The site on this bacterial N-acetyltransferase poses a mixed chemical problem. One helix presents a row of glutamates interspersed with hydrophobic side chains, while the neighbouring strands and loops offer aromatic rings and backbone groups. A binder has to accommodate both kinds of surface. All structures and binding effects here are computed predictions, not experimental measurements.

Target sequence: MNRDEHVFTIRETVLPTDPDSVLHIVVSTGFFNAEEIQIAVELVDENLQKGAEKSGYHFVFMECKDEVMGYSCYGRIPGTLTSYDLYWIAIGKRWQRLGLGHRMMTATEERIRAAGGHQIFIETSSTDLYHPTHVFYEHCRYSLDHVFPDFYAPGDSKYVYVKRLVESSEPVEPGSTD

Starting design: SEEEREIEAEIRRNRRLLERYRAFFLSKGETGREAYAELEREVERTVREERTLDGLYRQINLILRSALSMLGRPGSF

Backbone model:
């Protein structure tokens, strides 16, 4: 019998309280400066004003009671039919290191798959500050697909991680010979 | 009309977002300066040539996605 001391719910609808929820989560990490925090909140406000489809920003919130523990933001890449970006994924500091990042990623990928997504792209910095992020994406089975050398600055490259959500029509089994 | 007012509001929002994030983009070196110049050109093209709510919404989305790309995509766990 699985006994969860915390009952989690997953919510996709953005609520009027969510700009504040997102603000608190991203501030709590200590990871982002004021302009970066503003960008995170702006994505939420776009969804609130226009809805997910017109804004292009879809959200997944993980909640316990009335507290938002973490969230993600994703969207379809314009000009494509089935390619998606993961724009943001964050767990509030007090909830970190409890495996909730993996649960958040799984919930996000399920929604992208249900929307017809075939693959997910994640861009991130190559610097040491982002090393735990790289490890996390790799544990979620993302593969480093490309590196843009020195994209942000000398020594600060852009990493592009990719995960395919759909299988080829038939996988080739290991050890198969003709 | 109401749609014309919405279009004008979205034009203003596009221009305000560009100005709001100008210093952010310029702080990202040559890559950021080039990205900002391209966004300026695309906002003005959209205003001049497309001038629809859907086009202006896509352009807002592009400004914010470009800003996200300059961040190295935040994730914290």

The 77-residue minibinder lays its first and third helices against the acidic helix, and its C-terminal tail runs among the target's strands and loops. It is the initial working design, and each mutant is compared with the working design of the moment.

We begin in the tail with glycine 75 to threonine and phenylalanine 77 to valine. The glycine backbone hydrogen-bonds to target Thr133, and the ring lies against target Ile89, Thr133 and Phe136. The pair is predicted to be neutral and is not kept. The threonine now meets target Ile89, Thr133 and Tyr137, and the valine meets Ile91, Gly101 and Phe136, so one edit may replace packing that the other gives up.

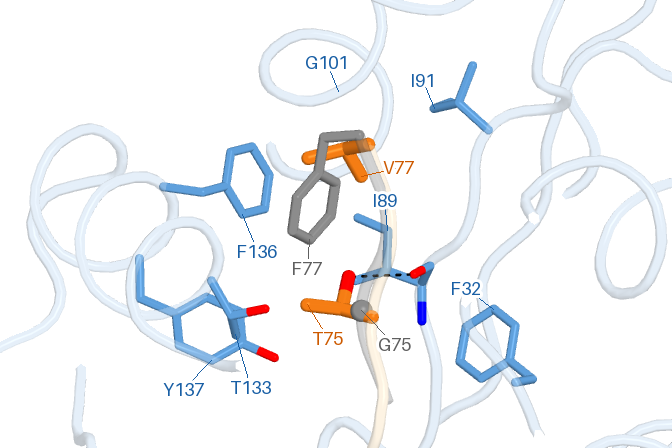
Phenylalanine 77 to valine and glycine 75 to threonine near target Ile89, Thr133 and Phe136, with old side chains gray, new ones orange and target residues blue. The close-ups each come from a single predicted structure, whose polar contacts are dashed; the discussion ignores those that don't recur across predictions.

Next come leucine 71 to isoleucine and phenylalanine 77 to tryptophan. The tail leucine touches target Glu36, Ile39 and Trp88, and the phenylalanine sits as before. Predicted binding is essentially unchanged, and the starting design stays. The isoleucine loses target Ile39 but gains a backbone hydrogen bond to Tyr152, while the tryptophan keeps only Thr133 and Phe136. Gains and losses may roughly cancel.

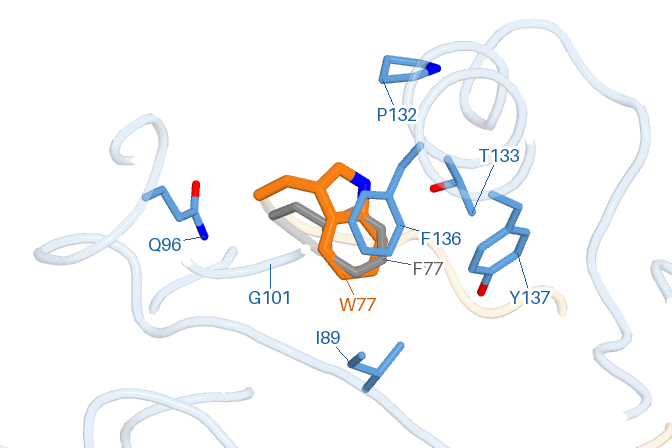
Phenylalanine 77 to tryptophan, with target Ile89, Thr133 and Phe136.

In the first helix, arginine 13 to tryptophan replaces a side chain that forms salt bridges with target Glu42 and Glu46. This is predicted to be strongly deleterious. The indole only grazes those glutamates, and the likely cost is the loss of a positive charge that complements both.

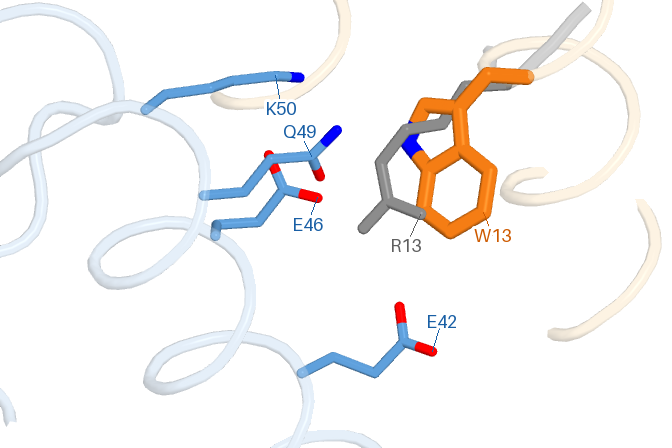
Arginine 13 to tryptophan beside target Glu42 and Glu46.

Tyrosine 57 to histidine, in the third helix, comes with phenylalanine 77 to tyrosine. The old tyrosine rests on target Lys50 and Lys54, and the phenylalanine on Ile89, Thr133 and Phe136. Predicted binding is stronger, and this becomes the working design. The histidine keeps target Lys50, while the new tyrosine retains Ile89 and Phe136 and hydrogen-bonds to the Ile89 backbone. That bond is a plausible source of the gain, though the two edits are not separated.

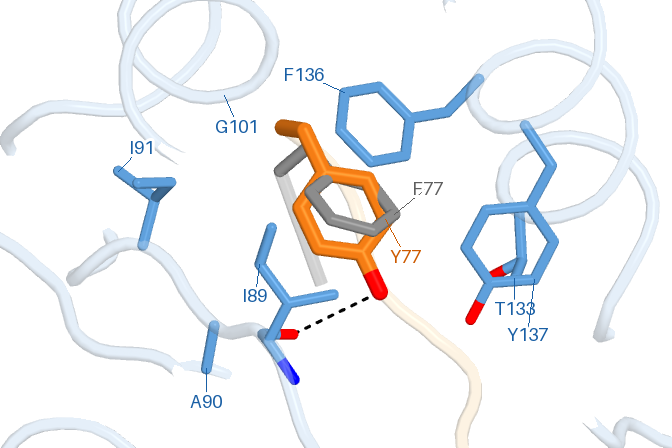
Phenylalanine 77 to tyrosine among target Ile89, Ile91 and Phe136.

The following mutant combines lysine 28 to arginine, histidine 57 to tyrosine and arginine 73 to asparagine. The lysine pairs with target Glu36, the histidine touches Lys50, and the arginine lies along Tyr87 and Trp88, hydrogen-bonding to the backbone of Tyr87 and Glu123. The set is predicted to be deleterious. The Glu36 salt bridge survives and the tyrosine regains target Lys54, but the asparagine makes only a backbone hydrogen bond to Tyr137. Losing the arginine's reach is a reasonable but unisolated suspect.

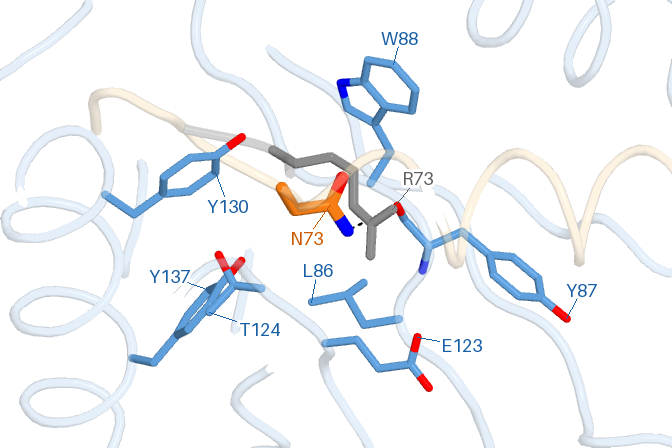
Arginine 73 to asparagine near target Tyr87, Trp88, Glu123 and Tyr137.

Leucine 64 to glutamate, leucine 71 to tyrosine and arginine 73 to leucine are made together. Binder Leu64, in the third helix, sits among target Glu42, Leu43, Glu46 and Tyr57; Leu71 touches Phe32, Glu36 and Trp88; and Arg73 lies along Tyr87 and Trp88. Predicted binding is much weaker, and the model finds no reliable placement for the binder. A carboxylate beside two target glutamates should be unfavourable, but any of the edits could contribute.

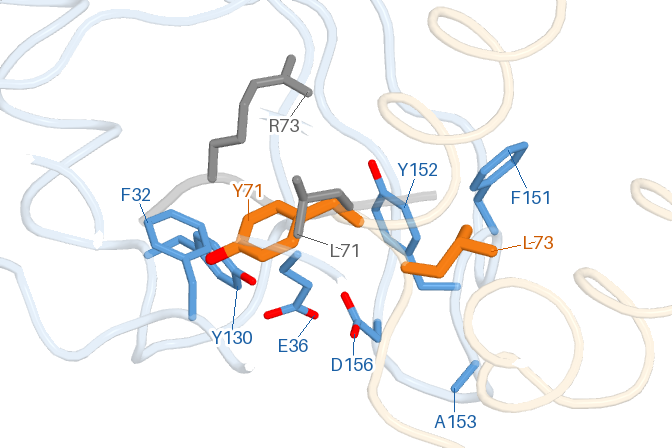
Arginine 73 to leucine and leucine 71 to tyrosine, superimposed on the earlier design's pose, near target Phe32, Glu36 and Tyr152.

Another mutant carries leucine 17 to isoleucine, leucine 71 to methionine and proline 74 to glycine. Binder Leu17 leans on target Glu42 from the first helix, Leu71 on Phe32, Glu36 and Trp88, and Pro74 on Phe31, Phe32, Leu129 and Tyr130. The combination is predicted to be beneficial, and all three edits are carried forward. The methionine keeps the leucine's partners, while the isoleucine and glycine make only glancing contact. Added packing therefore does not explain the gain; a freer tail might, since binder Arg73 acquires a backbone hydrogen bond to target Thr124.

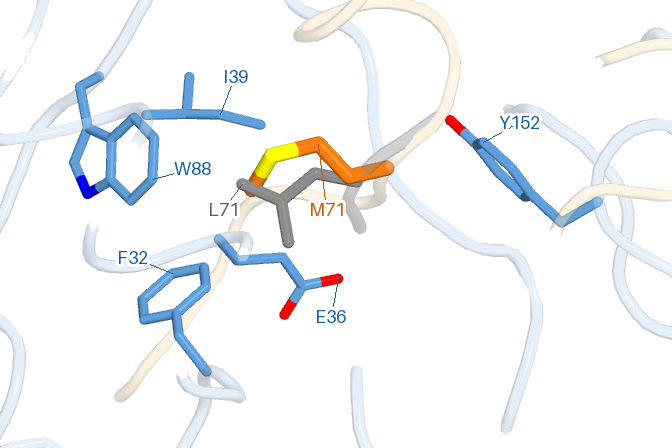
Leucine 71 to methionine beside target Phe32, Glu36 and Trp88.

Glycine 74 to proline then reverses one of those edits alone, where the glycine just brushes target Phe31, Phe32, Tyr130 and Thr133. The reversal is predicted to be damaging, so glycine stays. Proline does restore packing against target Phe31, Phe32 and Tyr130, which suggests that backbone freedom is worth more here than those contacts.

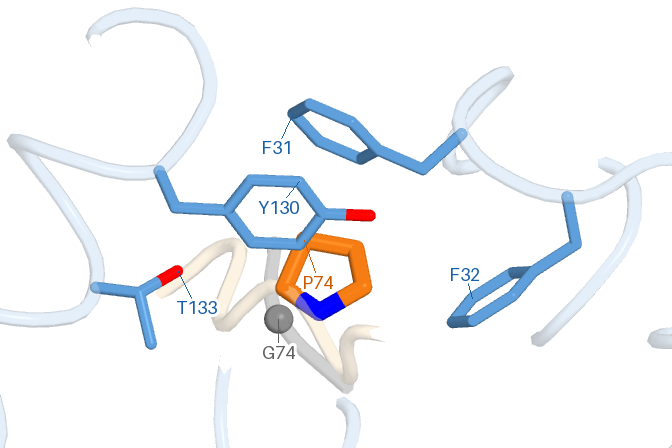
Glycine 74 to proline near target Phe31, Phe32 and Tyr130.

Leucine 64 to phenylalanine enlarges a side chain that now touches target Glu42, Leu43 and Tyr57. Predicted binding weakens. The ring trades target Tyr57 for Glu46, and the binder's first helix loses contacts with target Gln38 and Gln49, as though the extra bulk shifts the helices.

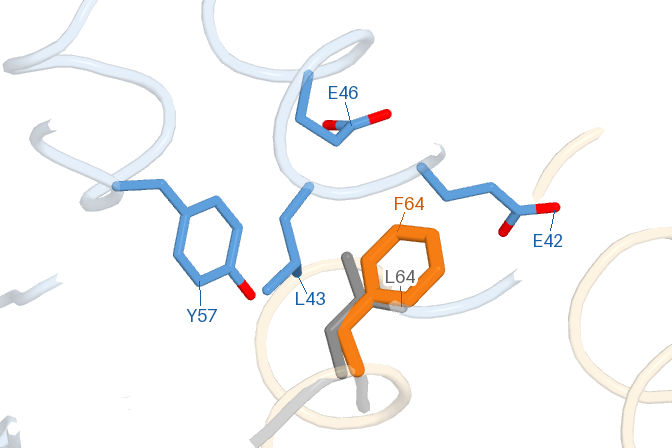
Leucine 64 to phenylalanine among target Glu42, Leu43, Glu46 and Tyr57.

Leucine 64 to phenylalanine is then paired with tyrosine 77 to phenylalanine. The leucine has the same neighbours, and the tyrosine hydrogen-bonds to the target Ile89 backbone. This too is predicted to be deleterious. Binder Phe64 keeps target Tyr57 this time, yet first-helix contacts again slip, and Phe77 keeps its packing without the hydroxyl's bond. Since the edit at 64 is unfavourable alone, the hydroxyl's value remains uncertain.

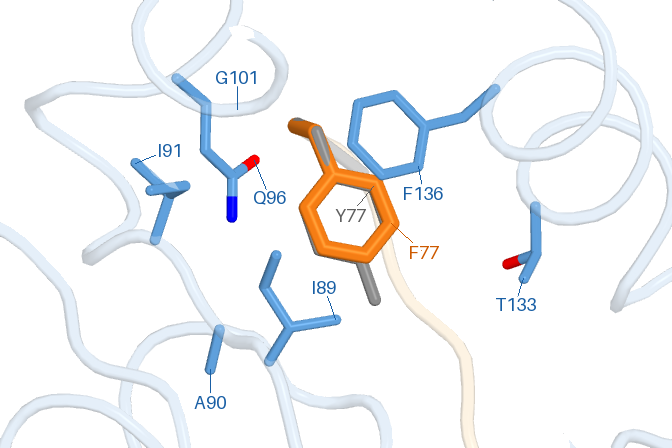
Tyrosine 77 to phenylalanine near target Ile89 and Phe136.

Histidine 57 to tyrosine, leucine 64 to phenylalanine and glycine 74 to proline follow as a set. The histidine touches target Lys50 and Lys54, the leucine Glu42, Leu43 and Tyr57, and the glycine very little. Again, predicted binding is weaker. The new tyrosine keeps both lysines, the phenylalanine and proline pack as they do singly, and the tail loses hydrogen bonds to target Gln96 and Ile89. Two of these edits are already unfavourable alone, so we learn little about position 57.

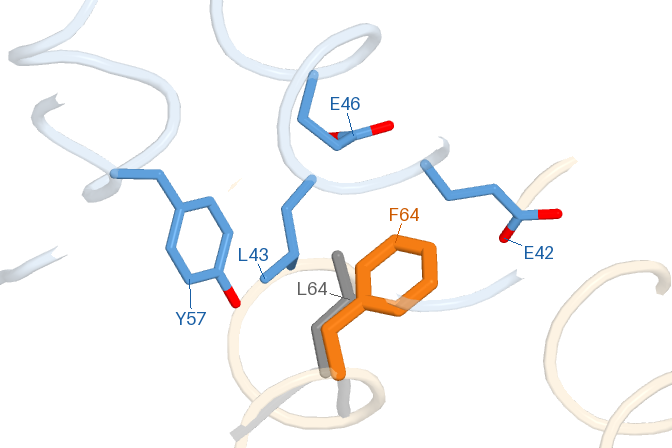
Leucine 64 to phenylalanine, with target Glu42, Leu43, Glu46 and Tyr57.

Glycine 72 to isoleucine adds a side chain where the tail offers only a backbone hydrogen bond to target Tyr130. The edit is predicted to be advantageous and joins the working design. The isoleucine nestles against target Thr124, Ser125, Tyr130 and Tyr152. Filling this partly aromatic recess probably outweighs the loss of that bond and of a few nearby contacts.

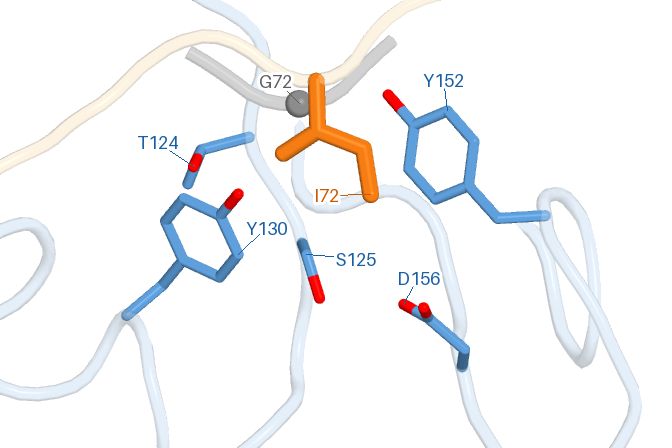
Glycine 72 to isoleucine among target Thr124, Ser125, Tyr130 and Tyr152.

Isoleucine 17 to aspartate alters a first-helix residue that rests on target Glu42. Predicted binding falls sharply. The aspartate puts its negative charge close to that glutamate, so repulsion most likely replaces a modest nonpolar contact.

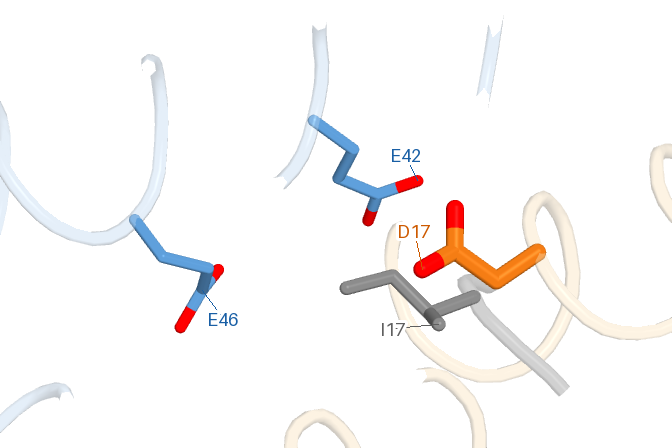
Isoleucine 17 to aspartate facing target Glu42 and Glu46.

Methionine 71 to arginine changes a side chain lying among target Phe32, Glu36, Ile39 and Trp88. It is predicted to be severely damaging. The arginine forms a salt bridge with target Glu36 and a hydrogen bond to the Tyr87 backbone, but gives up Phe32 and Ile39, and the binder's first helix loses salt bridges to target Lys50 and Glu42. A charge seems ill suited to this largely hydrophobic spot, even with a partner available.

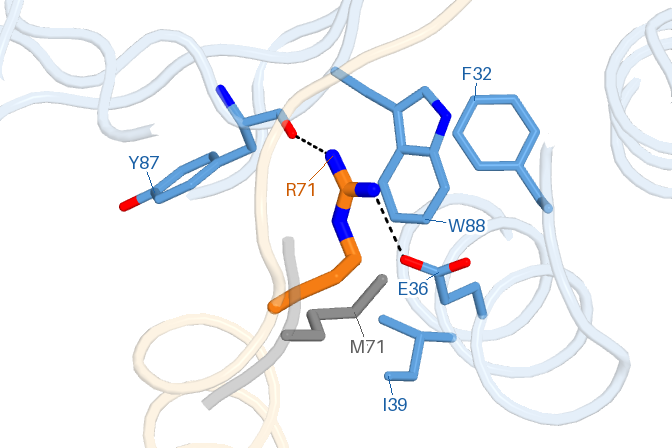
Methionine 71 to arginine near target Phe32, Glu36, Ile39 and Trp88.

Arginine 20 to leucine, leucine 64 to proline and tyrosine 77 to leucine span the interface. The first-helix arginine pairs with target Glu42, the leucine touches Glu42, Leu43 and Tyr57, and the tyrosine engages Ile89, Thr133 and Phe136. Together they are predicted to be highly deleterious, leaving no dependable model of the complex. Proline may distort the third helix, but a salt-bridging charge and an aromatic ring go with it, so blame cannot be assigned.

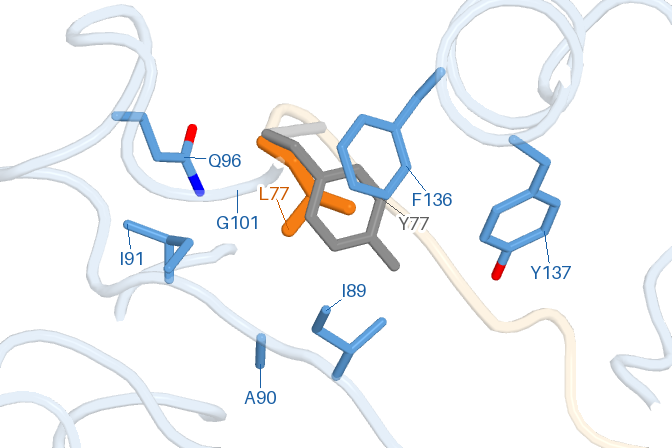
Tyrosine 77 to leucine near target Ile89, Ile91 and Phe136.

Leucine 64 to tyrosine revisits the contact with target Glu42, Leu43 and Tyr57. The result is weaker predicted binding. The new hydroxyl bonds to target Glu42, but the Tyr57 contact goes, as does the salt bridge from binder Arg13 to Glu42. As with phenylalanine, the ring appears too bulky for its surroundings.

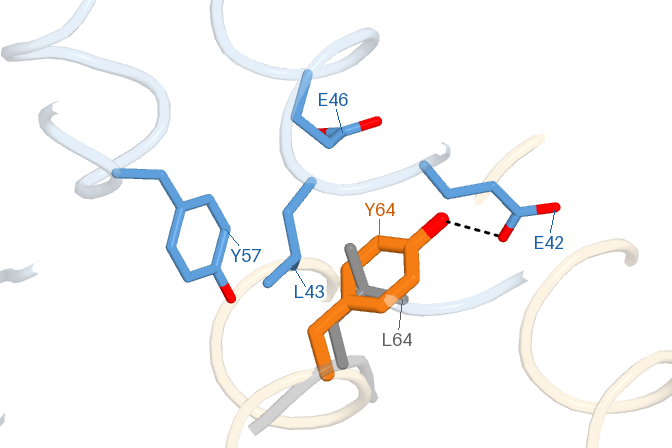
Leucine 64 to tyrosine among target Glu42, Leu43, Glu46 and Tyr57.

Glutamate 10 to aspartate shortens a first-helix side chain that forms a salt bridge with target Lys50. Though conservative, the edit is predicted to be very damaging, and the binder can no longer be placed with confidence. Aspartate may fall short of the lysine, and it favours helices less, but there are no trustworthy contacts to explain so large an effect.

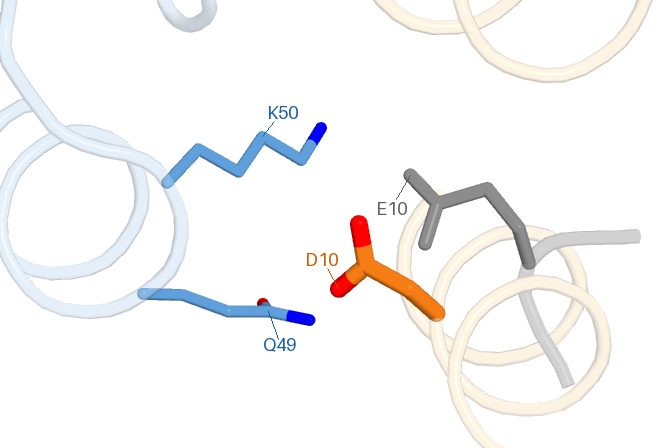
Glutamate 10 to aspartate, superimposed on the earlier design's pose, near target Gln49 and Lys50.

The best design overall is thus the working design with Ile17, His57, Met71, Ile72, Gly74 and Tyr77. Its predicted binding is far stronger than that of the start, and its interface is modelled with confidence.

Final design: SEEEREIEAEIRRNRRILERYRAFFLSKGETGREAYAELEREVERTVREERTLDGLHRQINLILRSALSMMIRGGSY

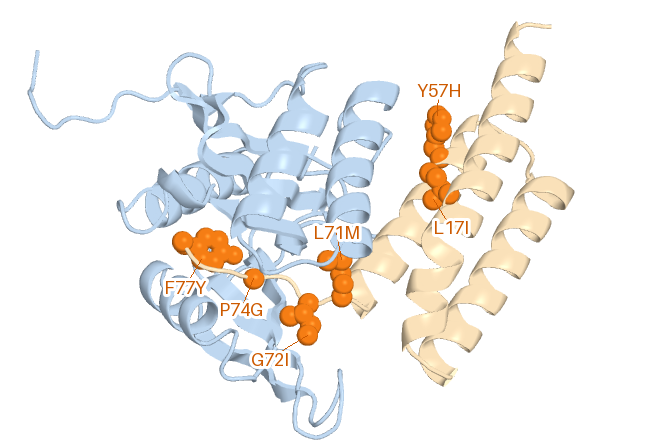
The whole final complex, with the target pale blue, the binder pale orange and side chains that differ from the start as orange spheres.

Along the target's acidic helix, the predictions favour binder Arg13 facing Glu42 and Glu46, a full-length glutamate at 10 for Lys50, and a nonpolar residue at 17. Binder Arg20 and Tyr21 also engage target Glu42, although neither is varied alone. Position 64 suits leucine, and its neighbour Leu68, never edited, covers target Ile39, Leu43, Tyr87 and Trp88.

In the tail, the predictions favour an uncharged, hydrophobic side chain such as methionine at 71, isoleucine at 72 between target Tyr130 and Tyr152, and glycine at 74. Arg73 along the target's strands, Tyr77 bonded to the Ile89 backbone and His57 against Lys50 belong to the best design, but their support comes only from combined edits. The things to avoid are a neutral ring at 13, an acid at 17, aromatic bulk at 64, arginine at 71, proline at 74 and a shortened acid at 10. A new hydrogen bond or salt bridge is not expected to help if it unsettles the contacts around it.